# Side-chain replacements in an antibody Fv modelled against an SMc04008-like domain-containing protein

The starting design was an Fv of heavy (HC) and light (LC) variable domains, set against the helices and loops of an SMc04008-like domain-containing protein. All structures and binding effects were computed, not measured.

Target: MTNPIPEQSQTEIEAAAFRRLVQHLREHTEVQNLDLMNLAGFCRNCLSKWYRAEAGERGFELSDPDAREIIYGMPYEEWKSRYQKGPKQDHK

Starting design: VH: EVKLEESGGGLVQPGGSLKLSCAASGFTDDRVIMSWVRQTPDKRLELVAATMEIIDQTYYPDSVKGRFTISRDRAKNTLYLQMSSLKSEDTAMYYCTRLPLGPGRESGYWGQGTLVTVSA VL: DIVMTQSQKFMSTSVGDRVTVTCKASQNVRSVVAWYQQKPGQSPKGLIYSASNRYSGVPDRFIGSGSGTDFTLTISNVQSGDLAEYFCQQRLEFPYTFGAGTKLELK

Backbone model:
């Protein structure tokens, strides 16, 4: 045993930490998805695909746009128009 | 096994159009850069189109922007390059390439190429 | 765009020799540089990624090094099959740009 916290509370903690991660990414729109991909091999769209897959495993069908909206807090097309820069986006 | 095979090259007049195809096998991961890279007769290599499906972005250098379009048919697992308003400077061997997007970046796959000749 | 300069277009060598191909970036590219080998009539083949890491199946005699702006590919104990053209590429920033190539020839 490596975690003394009961499983129900562990699940709630993990969910809260995930929501904190998502909120952090929403607040840091200067960090591009390409930057995240180059650094860590995943990005906001990866999180949406994971969310959609886990929902599907539990019998909930989400579309890609709906899953992306859950991660971004707005429609992905809107996020792209406001914040996403082209692949040649070298910034400090 | 990962394999890329290009086709659709040929002889075309200036101002003409061609559509290149790249049949891909063994690819299921969308965390890649799929690209067209050309090699001109002087052996210089130039990326002319790229697509990164995971972030829904494409890239074209100024030399071909507005004339070339990269696209993909997911059902056929095929990458395309639609070329229009062709110029003699576009004469080259065109390669389809695949590069992982993320840390490591260790594998890169190239097809055998398809020759495009633009001549009057 | 980041310019990758290979100052020597041709290099003469003999089987068994040690040769060093150089590549200089117009700005700091950290270590995000790849090397390719191209034999006549073939597509480029990857040799090195991240400046010094060999791709699977690449012989140990191919040695990449460098960081920042100055990079080298050293081929020890040159074999006849190593007589080819060699290209560097930076992968730090789009567009990923290539050097003009260095052709290794027999003396």
């Amino acid at each position: 045993m490596t975690n003394p916290i009961p499983e129900q509370s562990q699940t709630e903690i993990e969910a809260a930490a995930f929501r904190r991660l998502v909120q952090h990414l929403r607040e840091h729109t200067e960090v591009q998805n390409l930057d995240l991909m180059n650094l860590a091999g995943f990005c906001r769209n990866c999180l949406s695909k994971w969310y959609r897959a886990e929902a599907g495993e539990r019998g909930f069908e989400l579309s890609d746009p709906d899953a992306r909206e859950i991660i971004y807090g707005m429609p992905y097309e809107e996020w792209k128009s406001r914040y996403q820069k082209g692949p040649k986006q070298d910034h400090k | 096994e990962v394999k890329l095979e290009e086709s659709g090259g040929g002889l075309v007049q200036p101002g003409g159009s061609l559509k290149l195809s790249c049949a891909a096998s063994g690819f299921t991961d969308d965390r890649v850069i799929m690209s067209w890279v050309r090699q001109t007769p002087d052996k210089r290599l130039e990326l002319v189109a790229a697509t990164m499906e995971i972030i829904d972005q494409t890239y074209y250098p100024d030399s071909v922007k507005g004339r070339f379009t990269i696209s993909r048919d997911r059902a056929k697992n095929t990458l395309y390059l639609q070329m229009s308003s062709l110029k003699s400077e576009d004469t080259a061997m065109y390669y389809c390439t695949r590069l992982p997007l993320g840390p490591g970046r260790e594998s890169g796959y190239w097809g055998q190429g398809t020759l495009v000749t633009v001549s009057a | 765009d980041i310019v990758m300069t290979q100052s020597q277009k041709f290099m003469s060598t003999s089987v068994g020799d040690r040769v060093t191909v150089t590549c200089k970036a117009s700005q700091n590219v950290r270590s995000v540089v790849a090397w390719y080998q191209q034999k006549p009539g073939q597509s480029p083949k990857g040799l090195i990624y991240s400046a010094s890491n060999r791709y699977s199946g690449v012989p140990d005699r191919f040695i990449g090094s460098g960081s920042g702006t100055d990079f080298t590919l050293t081929i020890s104990n040159v074999q006849s099959g190593d007589l080819a053209e060699y290209f560097c590429q930076q992968r730090l920033e789009f567009p990923y740009t290539f050097g003009a190539g260095t052709k290794l020839e027999l003396k």

Residues were numbered sequentially along each chain. HC CDR-H2 lay against the target around N33–M37, N45–K49 and Y76–P87. It was flanked by CDR-H1 at target M37, C46 and K49, and by CDR-H3 at L34–A40, while the LC reached P87 and K88. Each mutant was built on the best design so far, termed the template.

## 1. HC L101R

HC L101, in CDR-H3, packed against target L34 and M37. L101R was predicted to make binding far weaker, and the template was kept. The mutant could not be placed reliably on the target, possibly because this nonpolar patch offered nothing to offset arginine's charge.

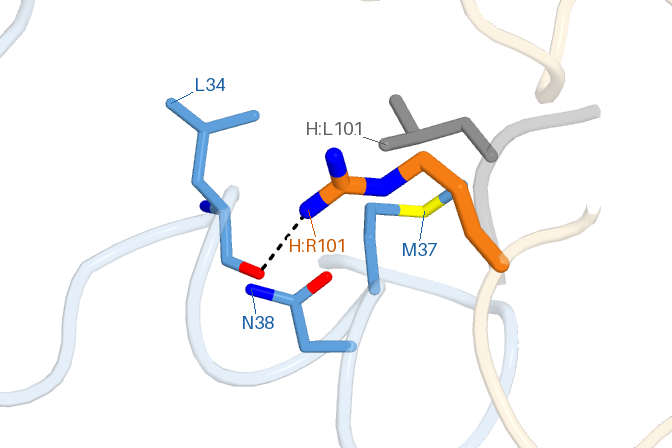
HC L101R near target L34, M37 and N38, with the old side chain gray, the new one orange and target residues blue. Each close-up shows one of several predicted models, with close polar atoms joined by dashes; a bond that most other predictions lack is treated as absent in the text.

## 2. HC D56Y/G108D

HC D56, in CDR-H2, formed a salt bridge with target K80 but lay near the like-charged E77; HC G108, in CDR-H3, had no stable contact. Adding D56Y/G108D was expected to tighten binding, and both were carried forward.

Y56 hydrogen-bonded to target R68, packed against Y76 and made a backbone hydrogen bond to K80, although HC Q57 lost its bond to the target K85 backbone. Aromatic packing and relief of repulsion plausibly helped. D108 made no lasting contact, but neither replacement was tested alone.

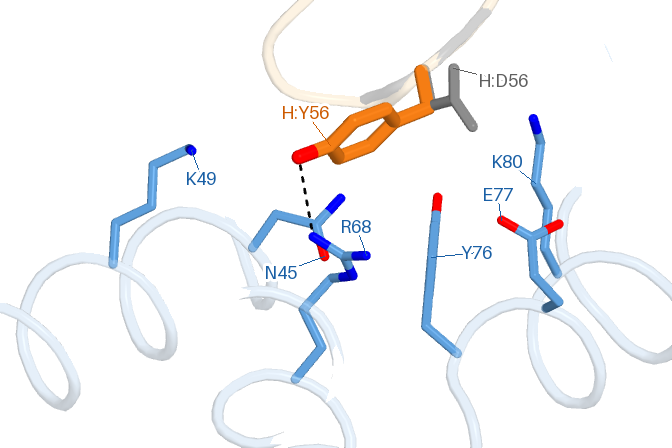
HC D56Y near target R68, Y76, E77 and K80.

## 3. HC Y59I and LC F94Y

HC Y59 (CDR-H2) and LC F94 (CDR-L3) both rested on target P87. In the model, the pair appeared to leave the Fv worse at binding, and it was dropped.

I59 still met P87, whereas Y94 packed against target L34 instead. HC I55 lost L34, and HC G102 gained a backbone hydrogen bond with target M37. Aromatic rings pack well against proline, so losing them from P87 may have been the cost.

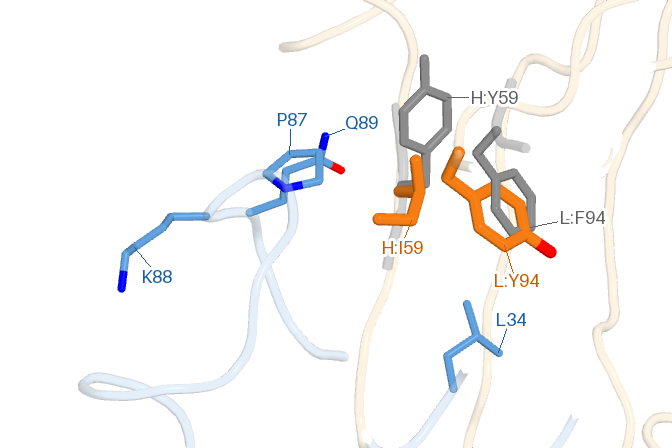
LC F94Y and HC Y59I near target L34, P87 and K88.

## 4. HC R31Y/L101M

HC R31, in CDR-H1, lay against target M37 and hydrogen-bonded to the G41 backbone; HC L101 also touched M37. The R31Y/L101M mutant looked like a better binder in the prediction and became the template.

Y31 packed against target M37 and C46 and hydrogen-bonded to W50, M101 kept the M37 contact, and HC Q57 regained its bond to target K85. Tyrosine probably suited this nonpolar surface with a polar partner nearby, and methionine, unlike arginine, kept position 101 hydrophobic. Their contributions were not separated.

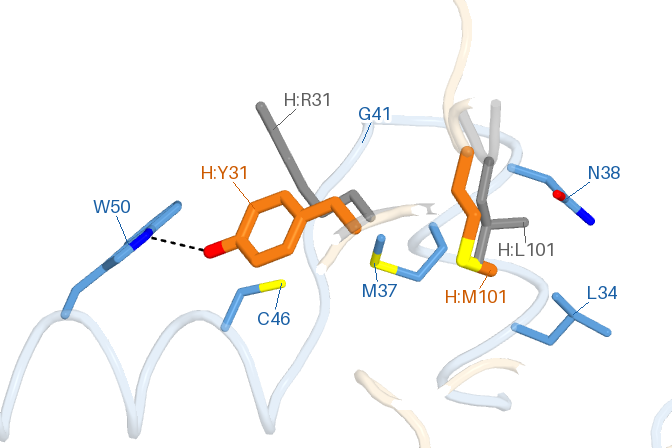
HC R31Y/L101M near target M37, G41, C46 and W50.

## 5. HC G102P

HC G102, in CDR-H3, shared a backbone-to-backbone hydrogen bond with target M37. G102P decreased the predicted affinity and was not retained. P102 packed against target G41, but the hydrogen bond was gone and HC P103 lost target A40. Proline's missing amide hydrogen and restricted backbone could explain both losses.

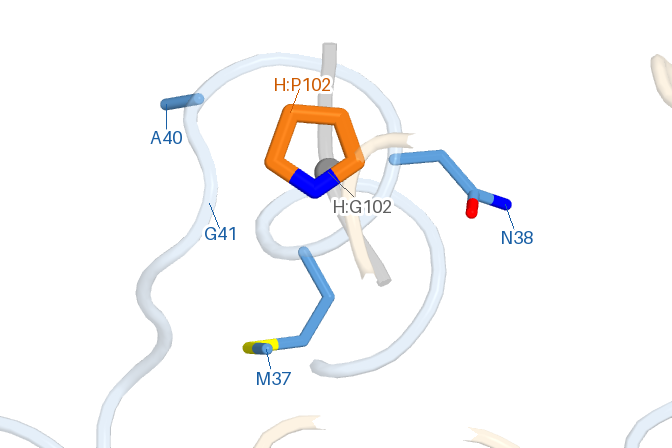
HC G102P near target M37, A40 and G41.

## 6. HC Y31P and LC F94L

HC Y31 engaged target M37, C46 and W50, and LC F94 touched P87. Together, these replacements made modelled binding far weaker and were discarded.

P31 held no stable contact, while L94 touched target L34 and P87. HC M52 switched from P87 to L34, HC P103 lost A40, and LC D1 lost its salt bridge with target K88. Removing the tyrosine was a likely cause, though F94L may have contributed.

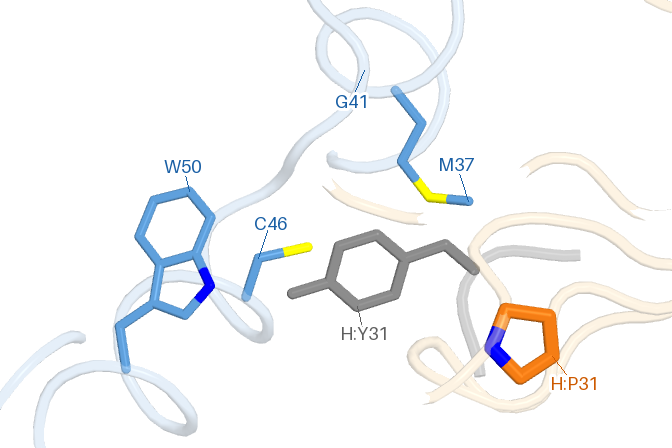
HC Y31P near target M37, C46 and W50.

## 7. HC I55R

HC I55, in CDR-H2, packed against target N33 and L34 and made backbone hydrogen bonds to Y76 and Q84. Introducing I55R was expected to weaken binding greatly, so the template stood. No dependable binding arrangement emerged, suggesting that a long, charged side chain did not fit this site.

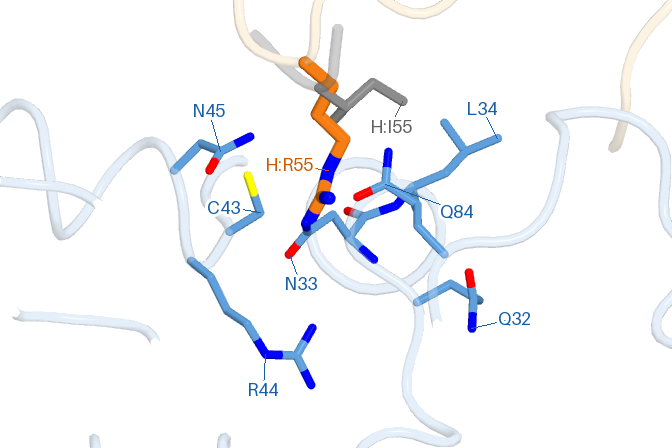
HC I55R laid onto the template's pose, near target N33, L34, R44 and Q84.

## 8. HC I54M/I55A

HC I54 packed against target M37, N45, C46 and K49, with a backbone hydrogen bond to N45; HC I55 covered N33 and L34. In the model, I54M/I55A appeared to leave a far worse binder, which was set aside.

M54 kept all but the N45 packing, whereas A55 only grazed the target. HC Y56 lost its backbone bond to target K80, although HC M101 gained N38. Alanine was probably too small, but the methionine could have shared responsibility.

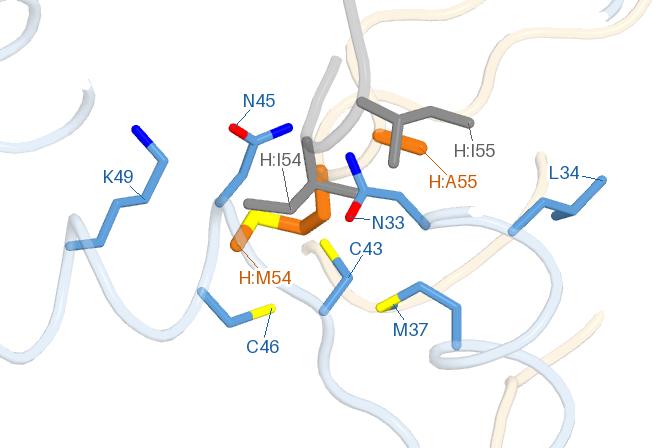
HC I54M/I55A near target N33, L34, M37, N45, C46 and K49.

## 9. HC D30S and LC Y96R

HC D30 (CDR-H1), initially paired with target K49, had no stable contact in this template; LC Y96 (CDR-L3) brushed target N38. The mutant looked like a far worse binder in the prediction and was not kept.

S30 and R96 only skimmed target K49 and N38, respectively, and HC Q57 lost its hold on target Q84 and K85. These changes did not clearly explain so large a drop.

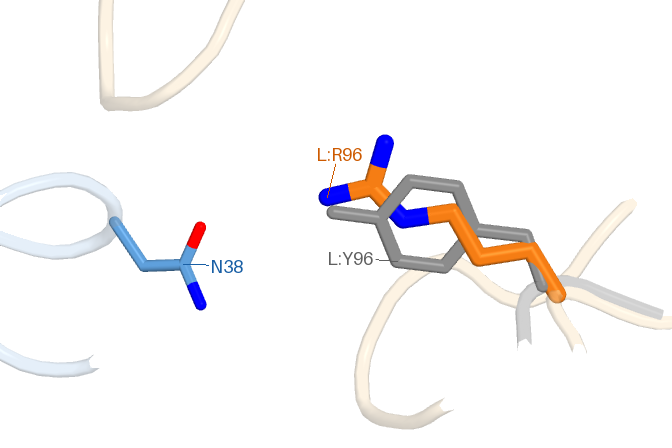
LC Y96R near target N38.

## 10. HC I54L

HC I54 sat among target M37, N45, C46 and K49. I54L decreased the computed affinity, and isoleucine was retained. L54 preserved every contact and added target C43, so the contacts did not explain the result; isoleucine's β-branched shape may have fitted better.

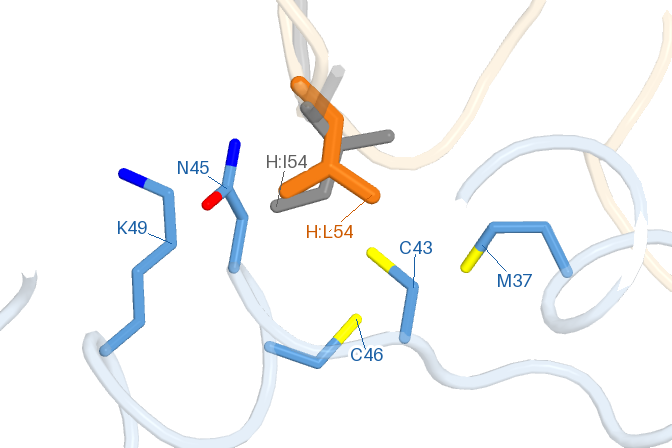
HC I54L near target M37, C43, N45, C46 and K49.

## 11. HC Q57E

HC Q57, in CDR-H2, lay against target Q84 and P87 and hydrogen-bonded to the K85 backbone. Q57E was predicted to strengthen binding and entered the template.

E57 formed a salt bridge with target K80, hydrogen-bonded to Q84 and packed against G86 and P87. The new charge likely helped, restoring the pairing with K80 once made from HC position 56.

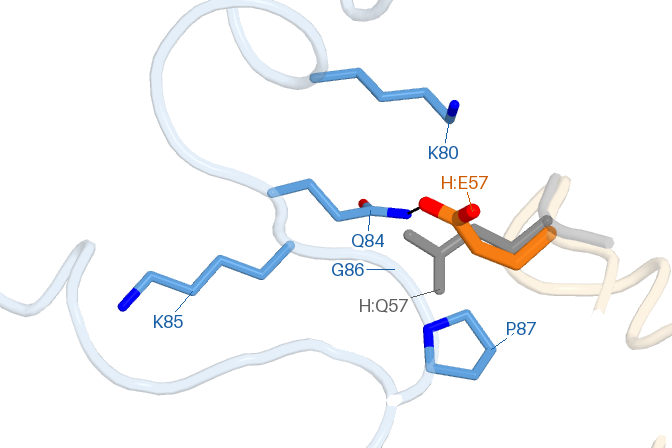
HC Q57E near target K80, Q84, K85, G86 and P87.

## 12. LC E93Q

LC E93, in CDR-L3, had no persistent target contact. Adding E93Q was expected to make little difference to binding, and it was not adopted. Q93 also stayed free of the target, and HC P103 lost target L39 without evident cost.

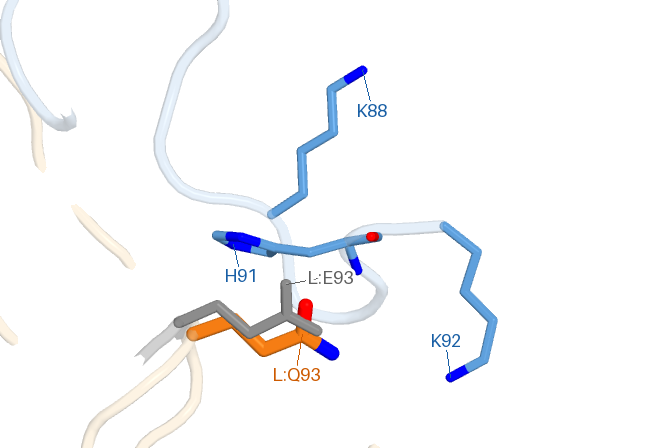
LC E93Q near target K88, H91 and K92.

## 13. HC T58D

HC T58, in CDR-H2, made only glancing contact with target P87. In the model, T58D appeared to leave binding about the same, so the template remained. D58 was equally peripheral and found no partner for its charge.

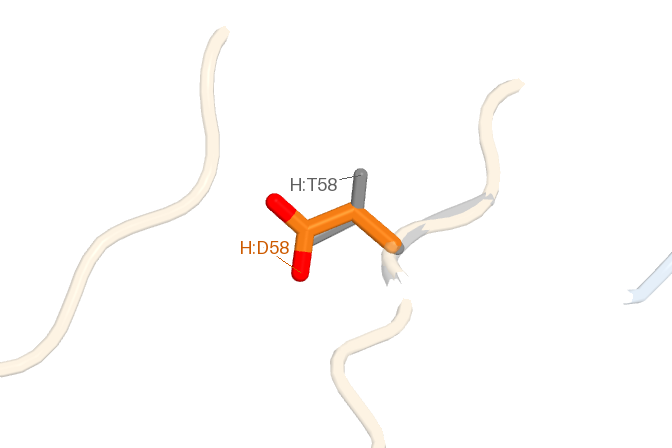
HC T58D, with no target residue close enough to draw.

## 14. HC I54T and LC Y96L

HC I54 packed against target M37, N45, C46 and K49, while LC Y96 brushed N38. This mutant looked like a far worse binder in the prediction and was dropped.

T54 kept its backbone bond but no longer packed against target N45 or K49, and L96 lacked stable contact. HC M52 and Y59 lost target P87 and K88, respectively. New contacts (HC Y56 with target N45, HC M101 with N38, and an LC R30 salt bridge with D35) did not compensate. Threonine was plausibly too small and polar, though Y96L may also have mattered.

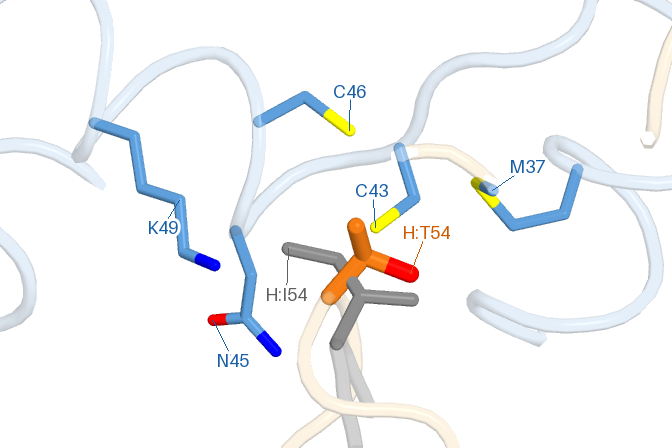
HC I54T near target M37, N45, C46 and K49.

## 15. LC R30K

LC R30, in CDR-L1, had no lasting contact in the template. R30K did not appreciably alter the predicted affinity and was not adopted. K30 preserved the charge and likewise stayed clear of the target.

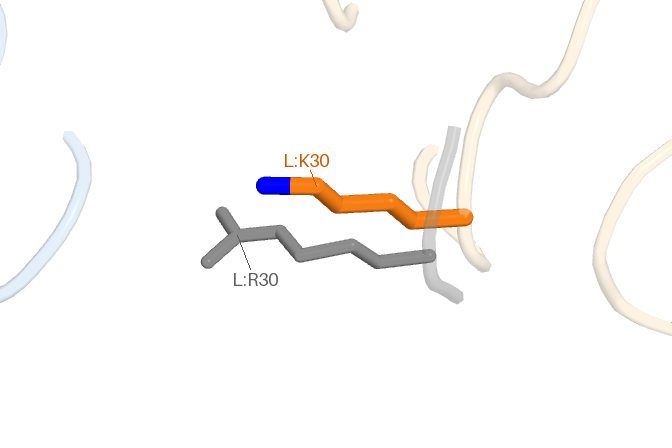
LC R30K, with no target residue close enough to draw.

## Final design and target preferences

The best design was mutant 11, carrying HC R31Y/D56Y/Q57E/L101M/G108D with an unchanged LC. Its interface was modelled with confidence, and it was predicted to bind far better than the start.

Final design: VH: EVKLEESGGGLVQPGGSLKLSCAASGFTDDYVIMSWVRQTPDKRLELVAATMEIIYETYYPDSVKGRFTISRDRAKNTLYLQMSSLKSEDTAMYYCTRLPMGPGRESDYWGQGTLVTVSA VL: DIVMTQSQKFMSTSVGDRVTVTCKASQNVRSVVAWYQQKPGQSPKGLIYSASNRYSGVPDRFIGSGSGTDFTLTISNVQSGDLAEYFCQQRLEFPYTFGAGTKLELK

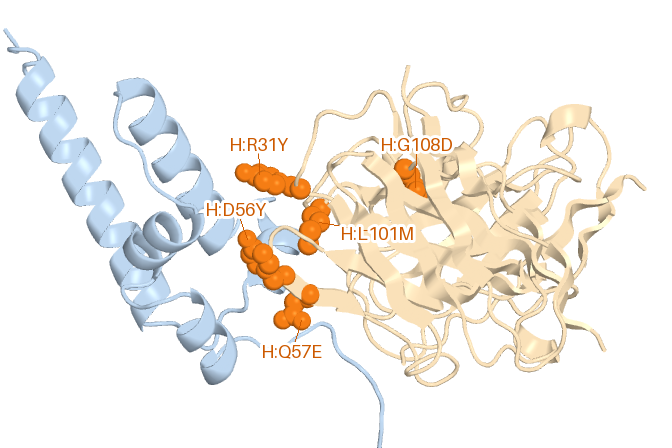
The final complex, with the target pale blue, the binder pale orange and side chains differing from the start as orange spheres.

The predictions favored an interface carried by CDR-H2: isoleucines at HC 54 and 55 against target M37/N45/C46/K49 and N33/L34, tyrosine at HC 56 beside R68 and Y76, and glutamate at HC 57 opposite K80. Around target M37, the preferred design had tyrosine at HC 31 reaching W50, a hydrophobic side chain at HC 101, and glycine at HC 102 for backbone hydrogen bonding. Aromatic rings at HC 59 and LC 94 covered target P87, although evidence for these, and for HC 31 and 56, came from paired replacements.

The predictions disfavored arginine at HC 55 or 101, proline at HC 102, and even leucine at HC 54. Proline at HC 31, smaller side chains at HC 54 or 55, and loss of LC Y96 also accompanied weaker modelled binding, though none was tested alone. The peripheral replacements tried at HC 58, LC 30 and LC 93 offered no predicted gain.